Changing the interface of a minibinder against a Corynebacterium DUF2190 protein

The starting design was a 94-residue helical minibinder that lay mainly with its third and fourth helices against the strands and a long loop of a DUF2190 domain-containing protein from Corynebacterium.

Target sequence: MSAINIVFHHGPQTFKVAEKVTGGQVLALNNDGLAVVAAADAESVIGIAHTDAAPRQKEYASLQAVPLPEFVGAVYAPAAVWLETTGTVTLGGAVGVAGAGKVKAHSAGAVVGKVTEIKGSRALVRLAV

Starting binder: SAFLDSYSDDNWDREAVLRYIRREARRVLRRLRREIRRARHYRRWMRMVRITISRNLYDMRYARSHSNLLEVRRDMFDWVGVISDPAIEEILNQ

The predicted pose of the binder on its target:
Amino acid sequence: MSAINIVFHHGPQTFKVAEKVTGGQVLALNNDGLAVVAAADAESVIGIAHTDAAPRQKEYASLQAVPLPEFVGAVYAPAAVWLETTGTVTLGGAVGVAGAGKVKAHSAGAVVGKVTEIKGSRALVRLAV
Amino acid sequence: SAFLDSYSDDNWDREAVLRYIRREARRVLRRLRREIRRARHYRRWMRMVRITISRNLYDMRYARSHSNLLEVRRDMFDWVGVISDPAIEEILNQ
Repeated sequence: MSAINIVFHHGPQTFKVAEKVTGGQVLALNNDGLAVVAAADAESVIGIAHTDAAPRQKEYASLQAVPLPEFVGAVYAPAAVWLETTGTVTLGGAVGVAGAGKVKAHSAGAVVGKVTEIKGSRALVRLAV
Repeated sequence: SAFLDSYSDDNWDREAVLRYIRREARRVLRRLRREIRRARHYRRWMRMVRITISRNLYDMRYARSHSNLLEVRRDMFDWVGVISDPAIEEILNQ
């Protein structure tokens, strides 16, 4: 008889990024375990970018803007987050990945979550991921 | 560091390690303030370093393991060095 160790009771979880991400984008992992922006209809997603992050820049000029962190927190269930939408979504409806880290009415791939509020091009999504 | 080396992915205390790293960061800030106080743009250099520290400390809270946390820490202090190097060089050339 054994119990597993719980690393997180809730998120977010920190991942190194393979490309620039911005807060609110849906994330996936690449084959190296690095976070990327999820492609349209992605079958597998790991959460929502909590903050902006980018890979280490090769050059840094004196007094240039502070580089973005190389790591991002991925927000996952249980949580509700405001996400950018593409096309029409409906209250109570499921959303999937639209591309560019946005969501759309679910047609294929992972279910990101369900819509509980709509304001313009944004929806409050109760995460399923 | 002997303190950080006393922990591992199998023997980890996130809060103790974070308290230690926050103290490390404060010591680095104090040292930088003394070293570069006469550099041009001193306040901007210190602001940039503080932002770098703050953002990376945030990510350390959500690291999945001791080794992952130390990876974020290493990147943080490496960037602090890179950002502040021109100010340090200016002082050394005076």

Every structure and binding outcome here was computed, not measured. Binder Asp59 and Tyr62 made backbone hydrogen bonds to target Thr14, while binder Trp45, Met48 and Trp79 rested along the target loop from Arg56 to Glu70. Each new design changed the binder from the best one so far, which I call the working design.

The first design changed Asp59 to Glu and Ile83 to Lys. Asp59 had also touched target Phe71, and Ile83 target Tyr60 and Pro67. Introduced into this binder, the pair impaired predicted binding. Glu59 added hydrogen bonds to target Thr14 and Gly73, but Lys83 found no stable partner, so lost nonpolar packing may have outweighed them.

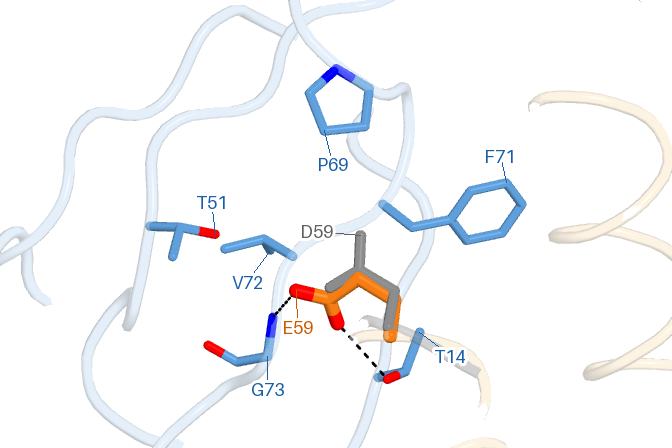
Asp59 to Glu near target Thr14, Phe71 and Gly73, with the old side chain gray, the new one orange and target residues blue. In every panel, a dashed line is a polar contact in that particular model; the discussion ignores those that don't recur across predictions.

Next came Arg55 to Pro and Val72 to Leu, at residues resting on target Pro69 and Phe71 respectively. These were likely very detrimental to binding, and the binder could not be placed reliably. Proline lacks the backbone NH a helix needs, so it may have distorted helix 3.

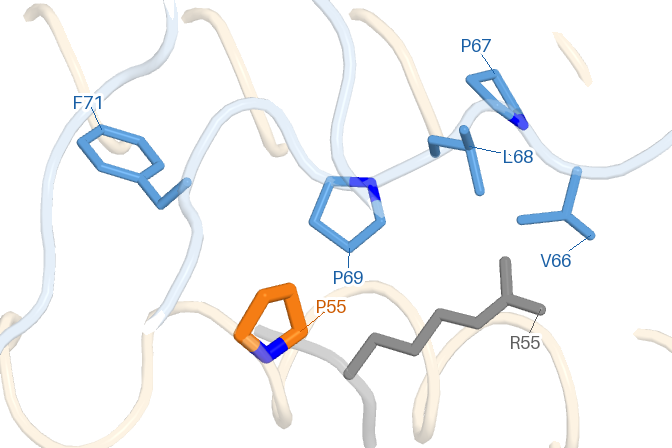
Arg55 to Pro, overlaid on the earlier pose near target Pro69 and Phe71.

Arg64 to Asn replaced a loop residue lying on target Phe8, and Asn68 to His one that grazed target Thr14 and Phe71. Binding-wise, this variant was predicted to be impaired. Asn64 hydrogen-bonded to target Gln13 and His68 met target Thr14, which perhaps did not make up for leaving Phe8.

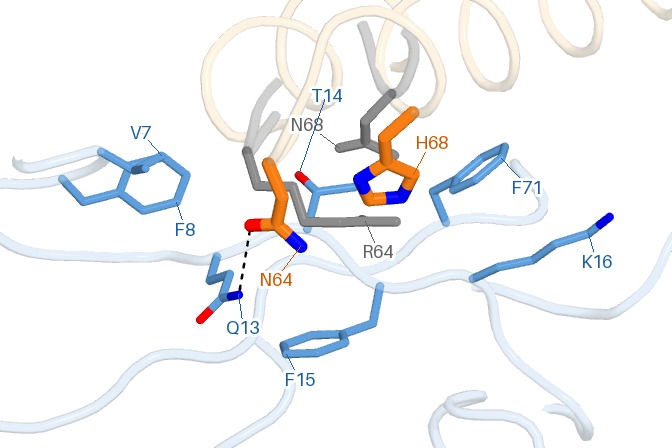
Arg64 to Asn and Asn68 to His near target Phe8, Gln13 and Thr14.

Tyr58 to Ala was paired with Tyr62 to Asp. Tyr58 had packed against and hydrogen-bonded to target His50, while Tyr62 had covered target Pro12 and Gln13. The modelled effect on binding was a large reduction. No dependable complex emerged, plausibly because two broad aromatic surfaces disappeared at once.

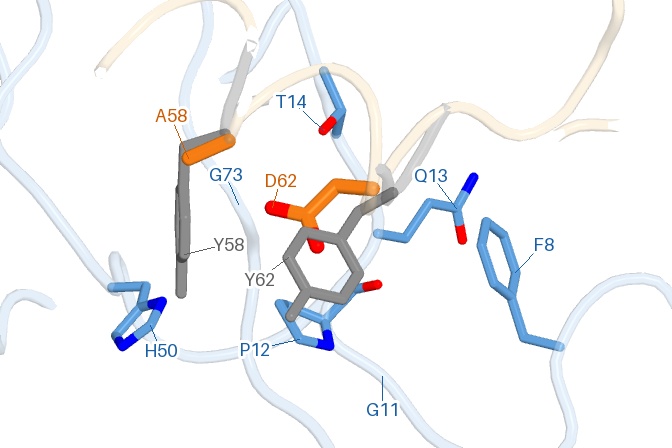
Tyr58 to Ala and Tyr62 to Asp, overlaid on the earlier pose near target Pro12, Gln13 and His50.

Arg14 to Ala and Thr52 to Val followed. Arg14 had hydrogen-bonded to the backbone of target Val7, and Thr52 had only brushed target Val66. In this binder, the changes weakened predicted binding. Val52 stayed marginal and Ala14 made no lasting contact, suggesting that the missing arginine contributed.

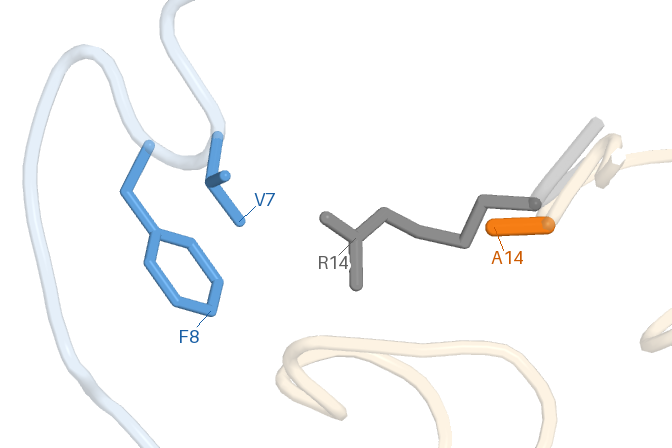
Arg14 to Ala beside target Val7 and Phe8.

Another design combined Arg44 to Gln with Ile51 to Thr. Arg44 had lain on target Leu63 and hydrogen-bonded to its backbone, and Ile51 had touched target Val66. Relative to the working design, this was likely detrimental to binding. Both new residues kept their packing partners, but the hydrogen bond was gone, a possible cause.

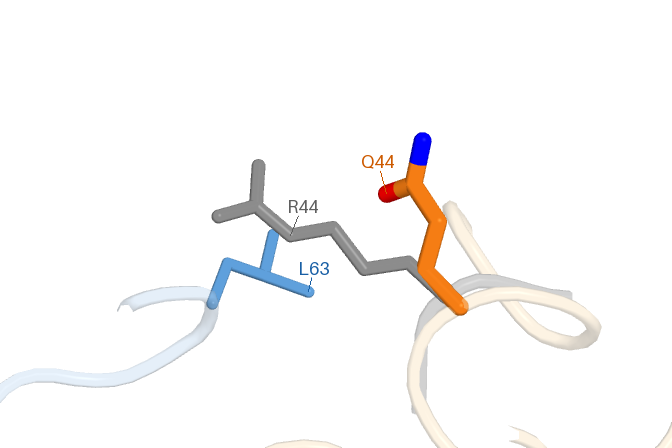
Arg44 to Gln beside target Leu63.

Asp59 to Tyr and Val72 to Tyr changed two residues that both touched target Phe71. The variant's predicted binding was severely impaired, with no trustworthy placement on the target. Two large rings may have crowded the same patch.

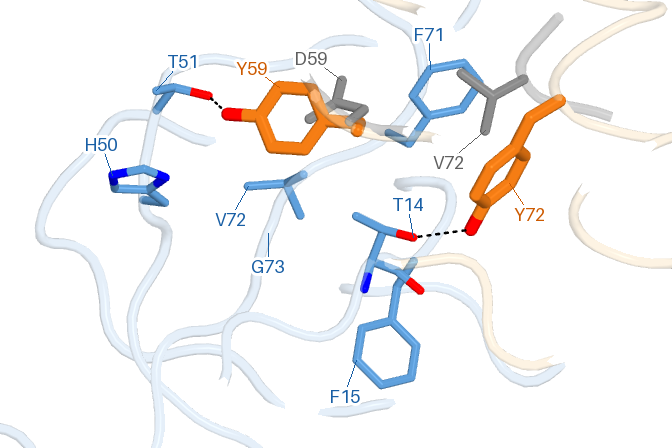
Asp59 to Tyr and Val72 to Tyr near target Thr14, His50 and Phe71.

Arg44 to Glu altered the contact with target Leu63, while Glu71 to Gln replaced a residue salt-bridged to target Lys16 and resting on target Phe71. The computed effect on binding was a steep reduction, and the binder's position became uncertain. Glutamate cannot donate arginine's hydrogen bond and glutamine cannot form a salt bridge, so either could have mattered.

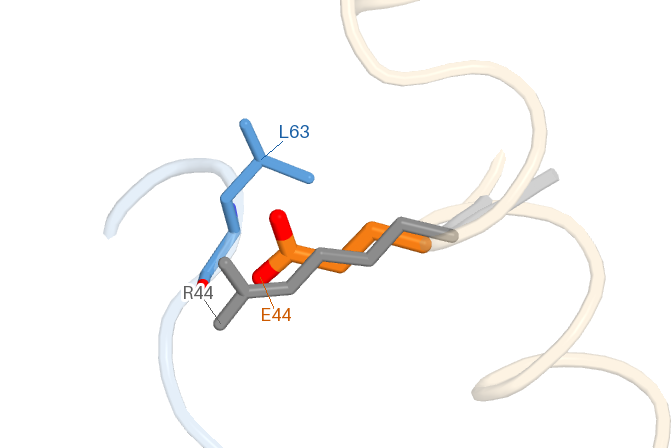
Arg44 to Glu, overlaid on the earlier pose beside target Leu63.

Ala2 to Pro came with Asp59 to Leu. Ala2 had no consistent target contact, and Asp59 had packed only on target Phe71. Together they greatly improved predicted binding, and this became the working design. Pro2 remained unengaged, whereas Leu59 kept the backbone hydrogen bond and nestled against target Thr14, Pro69, Phe71 and Val72. This largely nonpolar patch probably suited a medium-sized hydrophobic side chain better than a carboxylate, which is costly to take out of water.

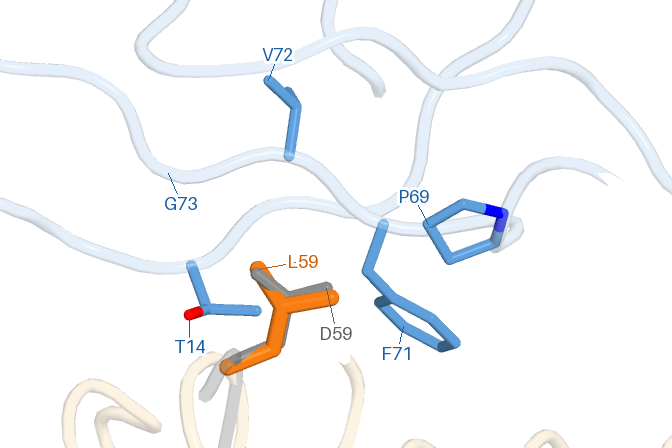
Asp59 to Leu among target Thr14, Pro69, Phe71 and Val72.

Arg43 to His, at a position without regular target contact, was then combined with Leu59 to Asp in that patch. Against the new working design, this was likely very detrimental to binding. Asp59 again packed only on target Phe71, and binder Trp79 and Ile83 lost target Tyr60. Since Pro2 was still present, this pointed to Leu59 as the source of the earlier gain, although His43 kept it from being a clean test.

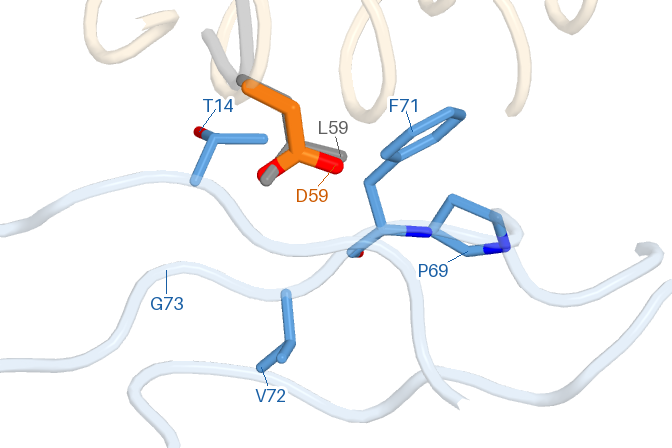
Leu59 to Asp among target Thr14, Pro69, Phe71 and Val72.

Tyr58 to Trp and Arg64 to Met replaced the partners of target His50 and Phe8 respectively. For binding, the variant was modelled as far worse. It had no reliable pose to explain why, though tryptophan is bulkier and lacks tyrosine's hydrogen-bonding hydroxyl.

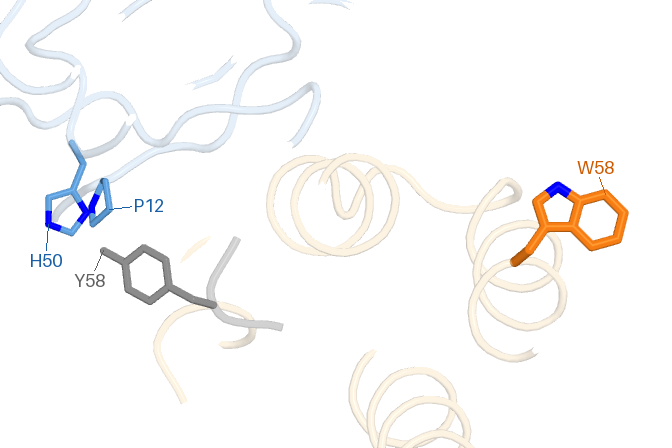
Tyr58 to Trp, overlaid on the earlier pose near target Pro12 and His50.

Ile51 to Leu was tried with Tyr62 to Phe. Ile51 had touched target Val66, and Tyr62 now lay over target Gly11 and Pro12. The expected effect on binding was a large reduction, without a convincing complex. Isoleucine's branching or tyrosine's hydroxyl may have mattered, but the contacts did not explain such a loss from conservative changes.

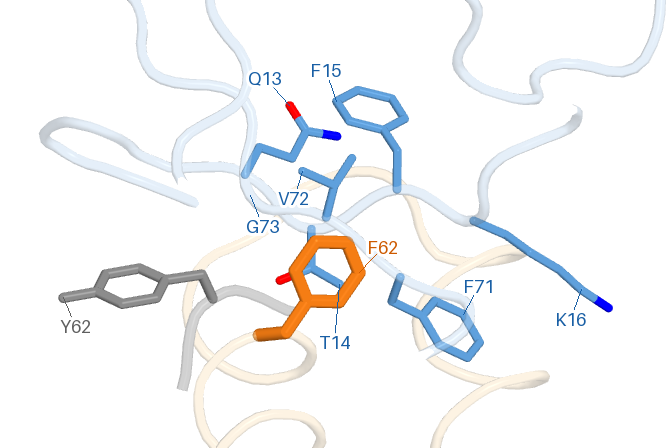
Tyr62 to Phe, overlaid on the earlier pose near target Gln13, Thr14 and Phe15.

Arg64 to Phe and Ile83 to Tyr put rings where arginine had met target Phe8 and isoleucine target Tyr60 and Pro67. Once introduced, they sharply impaired predicted binding. The pose was too uncertain to interpret, though rigid rings might have fitted either site poorly.

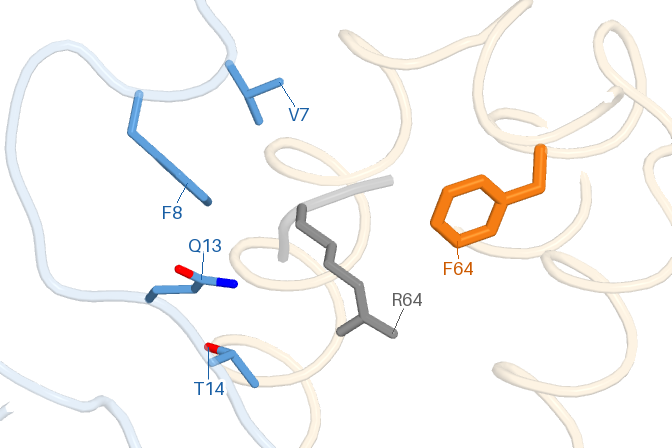
Arg64 to Phe, overlaid on the earlier pose near target Phe8 and Gln13.

His41 to Asn and Met48 to Arg changed two neighbours of target Leu63, with Met48 also touching target Val66. The pair was likely detrimental to binding. Arg48 hydrogen-bonded to the backbone of target Leu63 and Gln64, but Asn41 lost contact and binder Arg44 stopped packing on Leu63. The polar bonds apparently did not repay the thinner cover on that leucine.

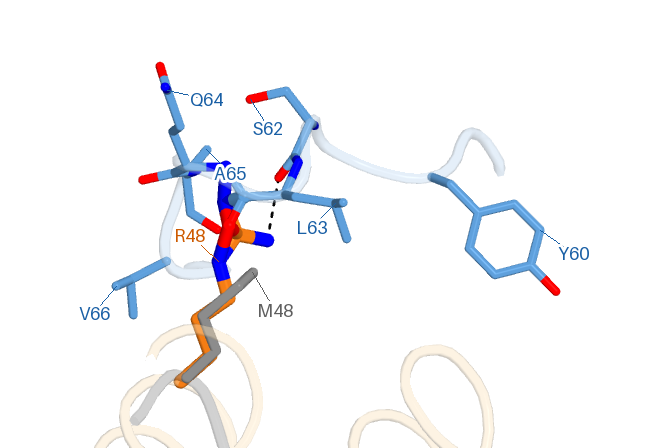
Met48 to Arg along target Leu63, Gln64, Ala65 and Val66.

Arg14 to Phe accompanied Ile83 to Leu. Arg14 by now only skimmed target Val7 and Phe8, while Ile83 spanned target Tyr60 and Pro67. Binding-wise, the variant was computed to be much impaired. Phe14 held no steady contact and Leu83 kept only Pro67. Other contacts appeared along the target loop, so the size of the drop was not well explained.

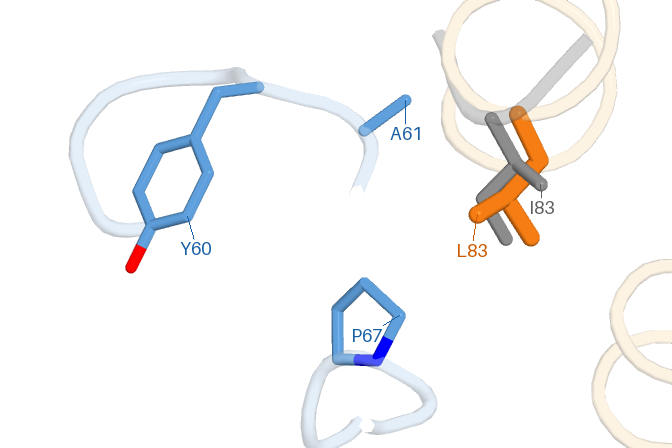
Ile83 to Leu near target Tyr60, Ala61 and Pro67.

Asn56 to His and Pro86 to Glu came next. Asn56 had just reached target Pro69, and Pro86 had no persistent contact in the working design. The predicted effect on binding was an improvement, and both changes were carried forward. His56 packed on target Pro69 and Glu86 on target Ala61, while binder Tyr62 gained target Phe8 and binder Trp79 and Ile83 lost target Tyr60. Longer side chains may have closed gaps, but neither change was tested alone.

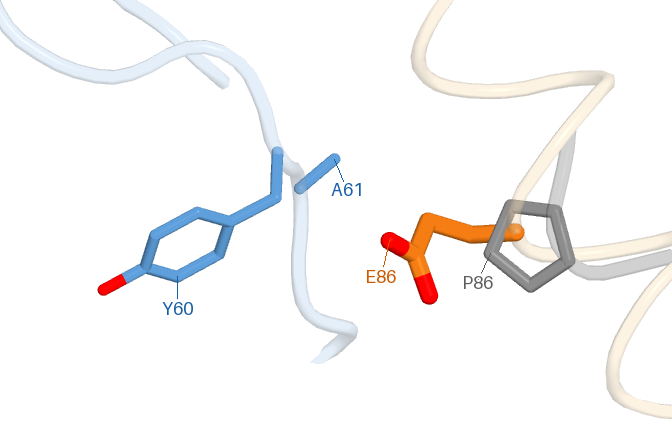
Pro86 to Glu beside target Tyr60 and Ala61.

Ile51 to Thr returned, now with Val82 to Glu. Ile51 had touched target Val66, and Val82 target Glu59, Tyr60 and Ala61. In this binder, the pair had essentially no effect on predicted binding and was not kept. Glu82 formed a salt bridge with target Arg56, while Thr51 and binder Met48 lost target Val66, so gains and losses may have cancelled.

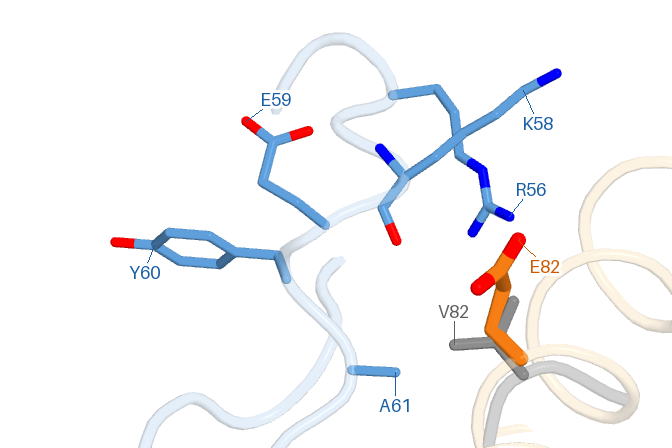
Val82 to Glu near target Arg56, Glu59, Tyr60 and Ala61.

Met48 to Phe was combined with Tyr62 to Leu. Met48 had lain on target Leu63, Val66 and Pro67, and Tyr62 on target Phe8, Gly11, Pro12 and Gln13. This was likely about neutral for binding, and the working design stayed. Phe48 covered target Leu63, Ala65 and Val66, and Leu62 retained target Pro12, Gln13 and the backbone pairing with Thr14, which perhaps preserved enough of the fit.

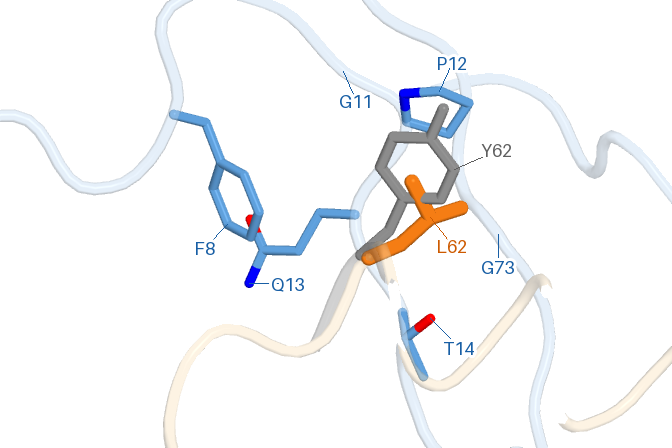
Tyr62 to Leu near target Phe8, Pro12, Gln13 and Thr14.

The best design overall carried Ala2 to Pro, Asn56 to His, Asp59 to Leu and Pro86 to Glu. It was predicted to bind far better than the start, with a confidently modelled interface.

Final binder: SPFLDSYSDDNWDREAVLRYIRREARRVLRRLRREIRRARHYRRWMRMVRITISRHLYLMRYARSHSNLLEVRRDMFDWVGVISDEAIEEILNQ

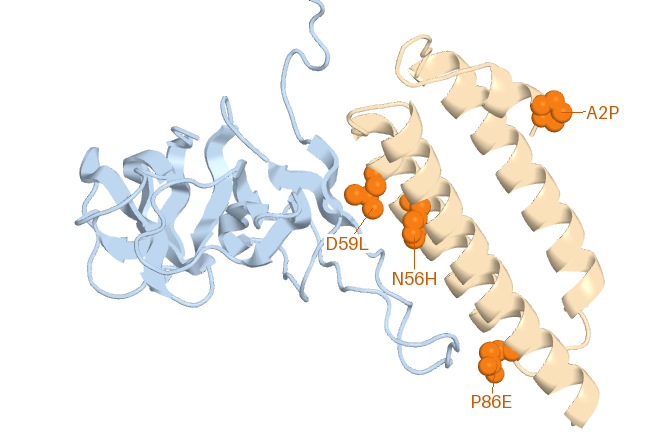
The final complex, with the target pale blue, the binder pale orange and side chains that differ from the start as orange spheres.

The predictions most clearly favored a medium-sized hydrophobic residue, leucine, at binder position 59, against target Thr14, Pro69, Phe71 and Val72. Around it they favored keeping Tyr58 on target His50, Arg64 in the adjoining loop, and the backbone pairing of position 62 with target Thr14. Tyrosine served at 62, and leucine was tolerated alongside Phe48. Along the target's long loop, they favored Arg44 as a hydrogen-bond donor, nonpolar side chains such as Met48, Ile51 and Ile83 on target Leu63, Val66 and Pro67, and His56 together with Glu86.

The predictions disfavored designs with acids at binder position 59, tyrosines at both 59 and 72, proline at 55, or replacements of Arg44, Tyr58, Arg64 or Ile83. Because the changes came in pairs, these individual preferences are inferences. More generally, extra hydrogen bonds did not improve predicted binding when they came at the expense of existing nonpolar packing.